An aspartate stands out in this site, an acidic side chain at the edge of a helical surface rich in leucine and alanine. It belongs to the target, a response regulatory domain-containing protein from Eubacteriales.

Target sequence: MRRIVLDAQYSVMTSALTMALKHGRPDFQVQNAGPKTKDIVKLCRSCRADVLLLEVCPHPPRTLQDRLLLANDLRDVCPHCKTVLLVDEAEYPELATAVCLAKKDHIVDDFVYASVSPAYLSAMMDTL

Starting binder, a nanobody: EVQLVESGGGLVQAGGSLRLSCVASGITLDNNAMAWYRQPPGNERDWVATIFVGGTIYADSVKGRFTVSRDNAKNTLYLQMNSLEPEDTATYYCWDYTNLIWGQGTLVTVSS

The predicted pose of the binder on its target:
């Protein structure tokens, strides 16, 4: 069983991500967070989240800067929680490059593109 | 208009020290996550170090020798490089994760 907290900009995206995460893995516990960093950190701590999945876009409060600050805060409070960024590489190719750099810099644990298959996403969540 | 400009590079003997500066104009560095990268001649850019509000992380090859700092009043990011080795020869770039921009680069040459 994996405990996953996610935050995405639109409810249709959170629903799609929840469905994709539970594809073949109905045992995953998925909770949606709001956009506020302190609320996300509190939720991760209270549910003992294994993975935090965060959509990144060019606009506050979900910019790359916002998410990197959040990942840094989480490191202190929930050191076992892995942080994964999700980015729409087709819509925001420059942002996707920066997300890749953030993974290479060890600021976040991994990333996925919005084009990711449900099976790949579930497998990644299980192996982090 | 909006740019990052590195300076402080040059020729230095092995074992020596240099301090690089990255000055921002048209933007404010503030608490942005910032990084230093380097590109050895004929090679890809390699990560050197990243600084956030909460701390700094370094590539293994530079730990203990390089230090990143910033001065927000001067809108400047610094890289202090000590105990330089010929393998540190590269063009050094700064990177701003918030504004998604690279600096122009400053060349460091370490001779034996």
């Amino acid at each position: 069983m994996r405990r996953i907290v996610l935050d995405a900009q639109y409810s249709v995206m959170t629903s799609a991500l929840t469905m994709a995460l539970k594809h073949g893995r109905p045992d995953f516990q998925v909770q949606n967070a709001g956009p506020k960093t302190k609320d996300i950190v509190k939720l991760c701590r209270s549910c003992r989240a294994d993975v935090l999945l965060l959509e990144v876009c060019p606009h506050p409060p979900r910019t790359l800067q916002d998410r990197l600050l959040l990942a840094n805060d989480l490191r202190d409070v929930c050191p076992h929680c892995k942080t994964v960024l999700l980015v729409d590489e087709a819509e925001y190719p420059e942002l996707a490059t920066a997300v890749c750099l953030a993974k290479k810099d060890h600021i976040v644990d991994d990333f996925v593109y919005a084009s990711v298959s449900p099976a790949y996403l579930s497998a990644m969540m299980d192996t982090l | 208009e909006v740019q990052l400009v590195e300076s402080g590079g040059g020729l230095v003997q092995a074992g020596g020290s240099l301090r690089l500066s990255c000055v921002a104009s048209g933007i404010t560095l503030d608490n942005n996550a910032m990084a230093w990268y380097r590109q050895p001649p004929g090679n890809e850019r390699d990560w050197v170090a990243t600084i956030f509000v909460g701390g700094t992380i370094y590539a293994d090859s530079v730990k203990g020798r390089f230090t990143v700092s910033r001065d927000n009043a001067k809108n400047t990011l610094y890289l202090q490089m000590n105990s330089l080795e010929p393998e540190d020869t590269a063009t050094y770039y700064c990177w701003d994760y918030t504004n998604l921009i690279w600096g122009q680069g400053t060349l460091v040459t370490v001779s034996s």

Numbering is sequential along each chain, not by antibody convention. All structures and binding effects here are computed, and none is measured.

At the start, that aspartate, target D105, forms hydrogen bonds with binder Y37, W47, T50 and Y97. The binder's CDR3 lies on the neighbouring nonpolar surface, CDR1 meets target Q65, and CDR2 rests against target L69, N72, H106 and I107.

## Trial 1: Y97R

The binder is changed by Y97R, and predicted binding is impaired. In CDR3, the tyrosine lies against target L68, L101, A102 and I107, and hydrogen-bonds to D105 and the backbone of L101 and A102. The arginine variant cannot be placed reliably. A flexible, charged chain probably suits this largely nonpolar pocket poorly, even with an aspartate nearby. The starting design stays.

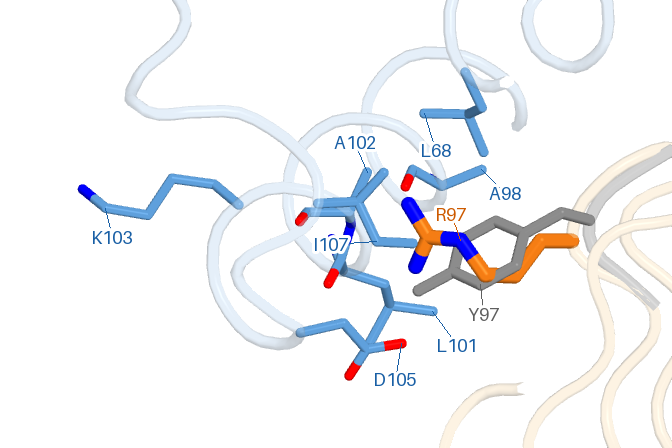
Y97R laid onto the earlier pose near target L68, L101, A102 and D105, with the old side chain gray, the new one orange and target residues blue. Throughout, dashed lines are the polar contacts of just the one model drawn; the text follows the consensus of the predictions, so the two can differ.

## Trial 2: A33I

Note on A33I: predicted binding goes up sharply. In CDR1, alanine offers only a backbone hydrogen bond to target Q65. Isoleucine keeps it and adds packing against Q65, L68 and L69. Covering these leucines with a branched hydrocarbon seems to outweigh the packing lost between binder V53 and target L69, and binder T98 and target Q65. A33I is carried forward.

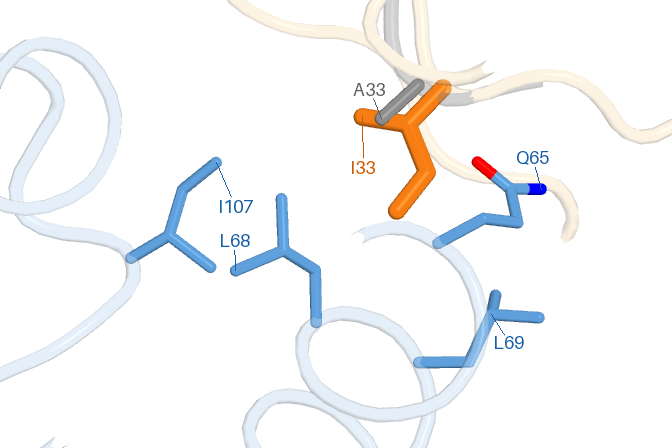
A33I beside target Q65, L68 and L69.

## Trial 3: L100D

Where L100D is made, modelled affinity falls far below that of the best design so far. This CDR3 leucine rests on target L95, whereas the aspartate variant has no dependable pose. The likely cost is stripping water from a charge beside a nonpolar surface. Leucine stays.

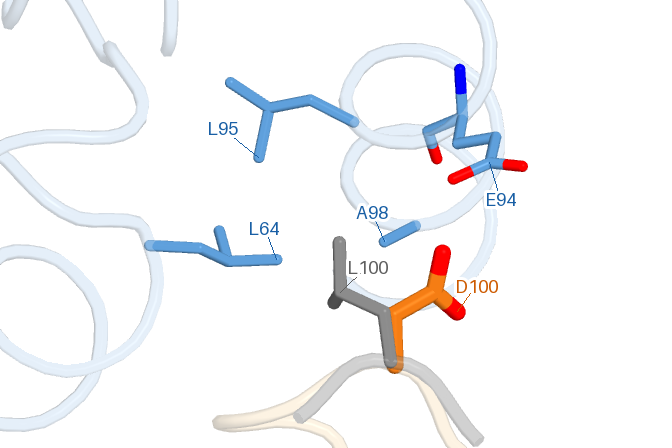
L100D laid onto the earlier pose near target L64, E94, L95 and A98.

## Trial 4: Y97F

The binder takes Y97F, and weaker computed binding follows. Phenylalanine retains the packing against target L64, L68, L101, A102, D105 and I107, but loses the hydrogen bonds to D105 and the target backbone. A new backbone hydrogen bond between binder R45 and target K104 does not compensate. Since only the hydroxyl is removed, its bonds appear to matter. Tyrosine stays.

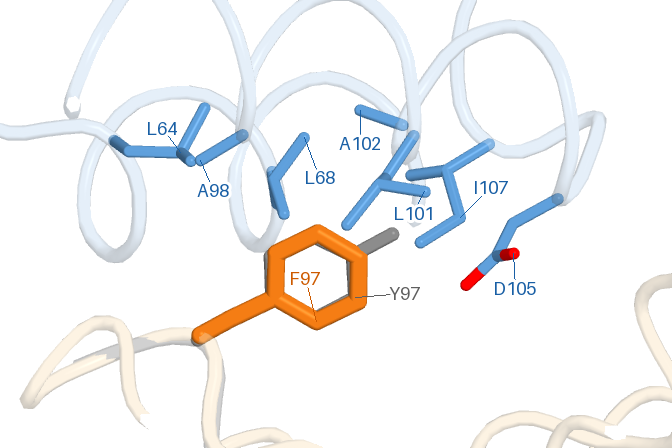
Y97F among target L64, L68, L101, A102, D105 and I107.

## Trial 5: Y97M

Note on Y97M: expected binding goes down steeply. Tyrosine's packing and hydrogen bonds give way to a complex with no trustworthy arrangement. Methionine has neither ring nor hydroxyl, which suggests that hydrophobicity alone cannot satisfy this pocket. The mutation is dropped.

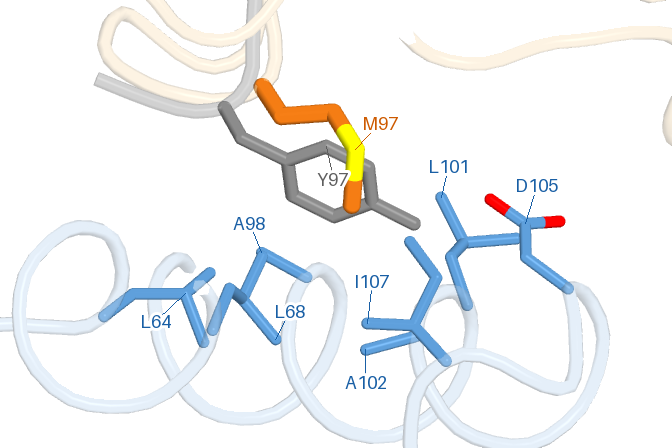
Y97M with target L68, L101, A102 and D105.

## Trial 6: T50I and I57F

Where T50I and I57F are made together in CDR2, predicted affinity drops heavily. Binder I50 touches target D105 and I107 but lacks threonine's hydrogen bond to D105. Binder W47 also loses its bond to D105 and its contact with target H106, while binder Y97 stops packing against D105. Position 57 stays peripheral. Depriving the aspartate of polar partners is a plausible cause, though neither mutation is isolated. Both are dropped.

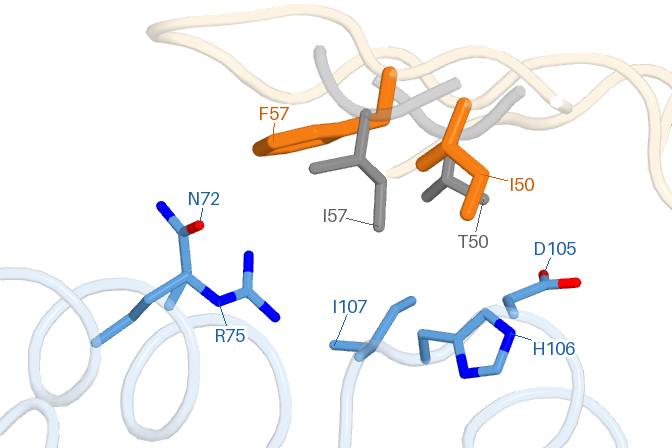
T50I and I57F near target N72, D105, H106 and I107.

## Trial 7: F52Y

The binder is changed by F52Y, with impaired binding as the prediction. The CDR2 phenylalanine spans target N72 and I107. Tyrosine keeps only N72, and binder Y97 loses its packing on target D105. The added hydroxyl may shift the ring away from its nonpolar partner. Phenylalanine stays.

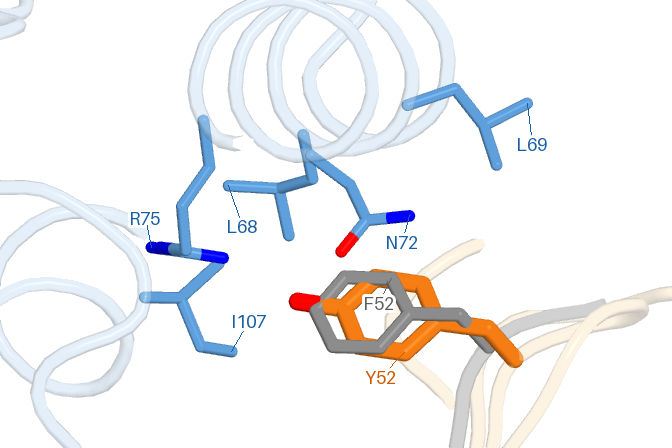
F52Y beside target N72, R75 and I107.

## Trial 8: T98K

Note on T98K: modelled binding goes up. In CDR3, threonine's hydrogen bond to target Q65 gives way to lysine packing against the same residue. The long chain may cover the glutamine better, and no salt bridge appears that would credit the charge. T98K joins A33I in the best design so far.

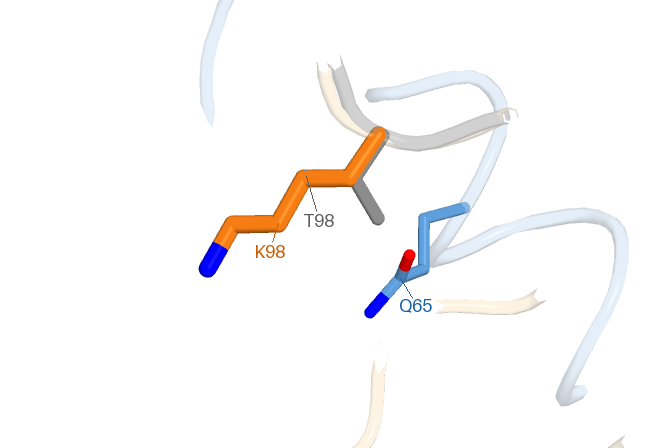
T98K next to target Q65.

## Trial 9: N32S and L100E

Where N32S and L100E are made, computed affinity plunges. Beforehand, binder N32 only grazes target Q65, and binder L100 lightly brushes target L64, L95 and A98. Afterwards, the pose is uncertain. The effects cannot be separated, but the resemblance to L100D points toward the acid at position 100, perhaps also repelled by nearby target E94. Neither mutation is kept.

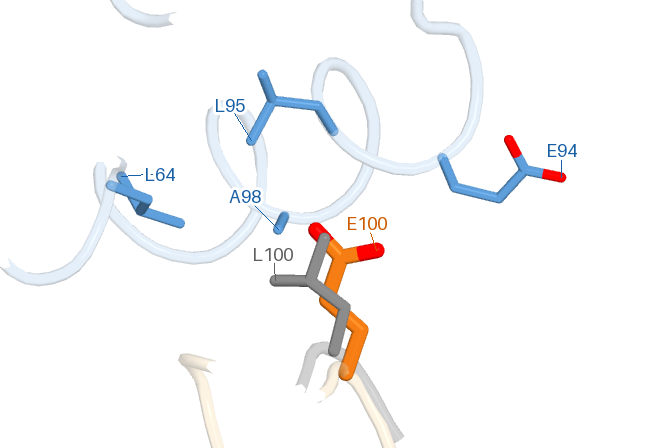
L100E near target L64, E94, L95 and A98.

## Trial 10: N32Q

The binder receives N32Q, and predicted binding weakens. Glutamine extends this CDR1 amide by a methylene, yet like asparagine it makes only glancing contact with target Q65. The contacts do not explain the loss. Asparagine stays.

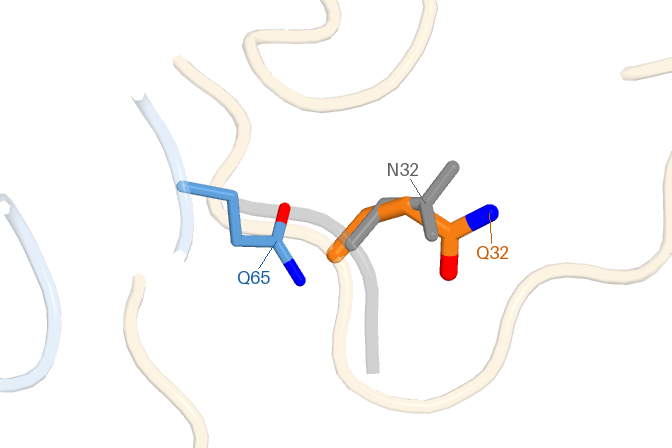
N32Q next to target Q65.

## Trial 11: L100F

Note on L100F: expected binding stays about level. Phenylalanine settles against target L64, L95 and A98, which leucine only skims in the best design so far. The patch seems to accept either nonpolar side chain without rewarding the extra contact. Leucine is retained.

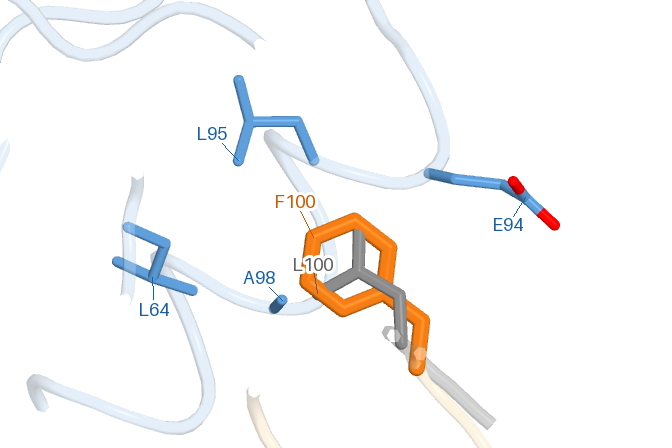
L100F beside target L64, L95 and A98.

## Trial 12: G55S and I57N

Where G55S and I57N are made in CDR2, modelled affinity climbs. Glycine has no lasting contact, whereas serine hydrogen-bonds to target N72. Position 57 goes from brushing target R75, D105 and I107 to brushing only D105. The new bond may help, as may a polar residue at the rim, but the credit cannot be divided. Both mutations are carried forward.

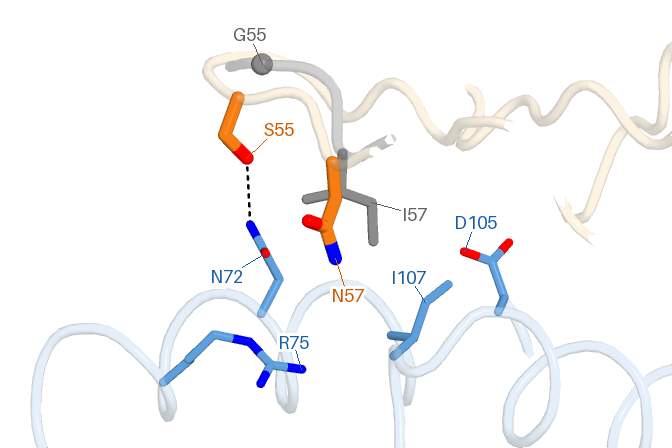
G55S and I57N near target N72, R75, D105 and I107.

## Trial 13: L29I and N32Q

The binder is changed by L29I and N32Q, with essentially no net effect on predicted binding. In CDR1, neither side chain at position 29 holds a contact with the target. Binder Q32 now hydrogen-bonds to target Q65, while binder S55 loses its bond to target N72, so gain and loss may cancel. The pair is not kept.

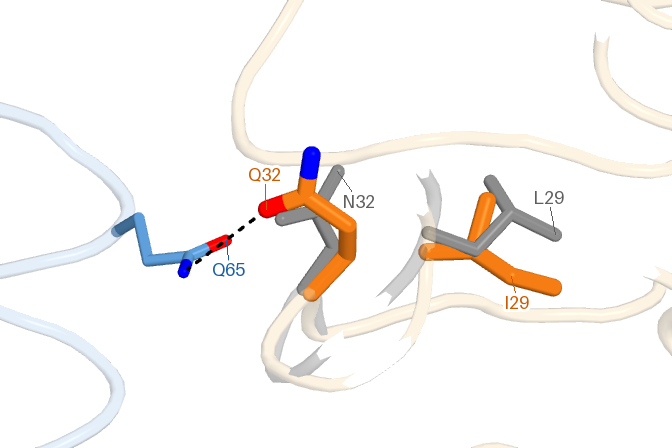
L29I and N32Q with target Q65.

## Trial 14: F52E

Note on F52E: computed binding goes down. Glutamate still touches target N72 and forms a salt bridge with target R75, and binder V53 gains a backbone hydrogen bond to N72. As with F52Y, however, contact with target I107 disappears. That nonpolar packing seems worth more than polar bonds that must compete with water. Phenylalanine stays.

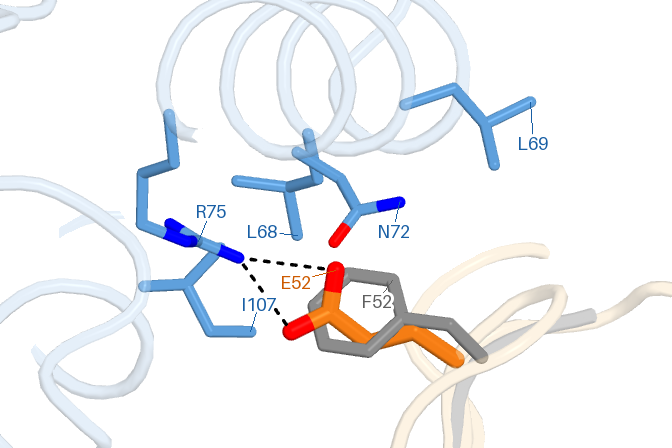
F52E beside target N72, R75 and I107.

## Trial 15: V53P

Where V53P is made, predicted affinity rises. In the best design so far, this CDR2 valine has no persistent contact. Proline reaches target L69, restoring a contact lost when A33I came in, and its ring may also steady the loop. V53P is carried forward.

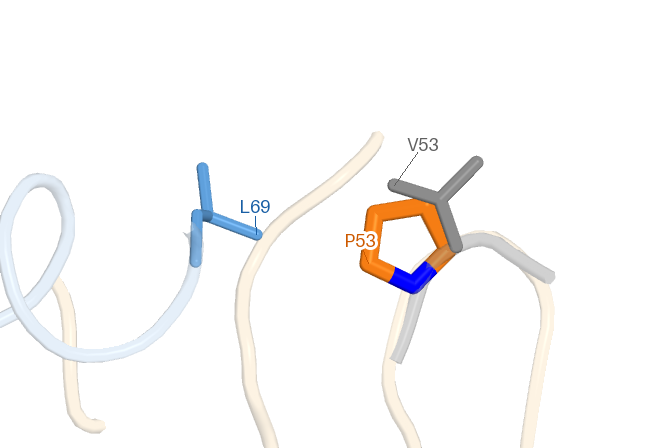
V53P next to target L69.

## Trial 16: I33L and Y97W

The binder takes I33L and Y97W, and modelled binding is impaired. Leucine keeps target Q65 and L68 but misses L69. Tryptophan reaches target A98 but gives up tyrosine's hydrogen bonds and its packing on D105.

Elsewhere, binder Y37 moves its hydrogen bond from the target L101 backbone to D105, and binder E44 gains a salt bridge with target K104. Binder N31 and W47 lose their contacts with target Q65 and H106, respectively. The lost tyrosine bonds echo Y97F, though either mutation could contribute. Both are dropped.

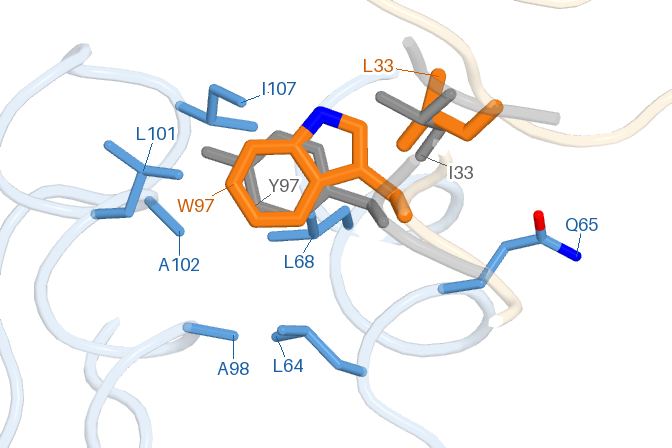
I33L and Y97W among target Q65, L68, A98, L101 and A102.

## The resulting design

The overall best carries A33I, V53P, G55S, I57N and T98K. It is predicted to bind far better than the start, and its interface is modelled with confidence.

Final sequence: EVQLVESGGGLVQAGGSLRLSCVASGITLDNNIMAWYRQPPGNERDWVATIFPGSTNYADSVKGRFTVSRDNAKNTLYLQMNSLEPEDTATYYCWDYKNLIWGQGTLVTVSS

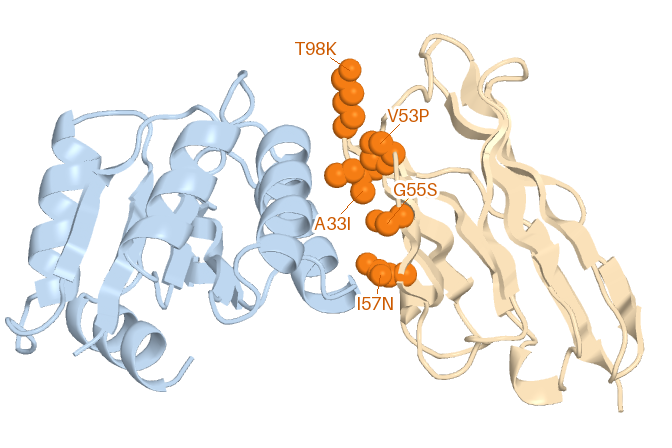
The final complex, with the target pale blue, the binder pale orange and side chains that differ from the start as orange spheres.

## What the target wants

The predictions favor tyrosine at binder position 97, with its ring in the nonpolar pocket and hydrogen bonds to target D105 and the nearby backbone. Around it, binder T50 gives D105 another polar partner, while binder Y37, W95 and W102 cover target L101, although those aromatics are never varied.

They also favor close nonpolar fits: isoleucine at 33 against target L68 and L69, the largest predicted gain, phenylalanine at 52 against target I107, and proline at 53 against L69. Position 100 takes leucine or phenylalanine. At the rim, lysine at 98 is preferred, as is serine at 55 paired with asparagine at 57.

The predictions argue against an acid at 100, replacing Y97, tyrosine or glutamate at 52, and the nonpolar pair T50I and I57F. In these models, a new salt bridge does not make up for lost packing or hydrogen bonds at the centre of the interface.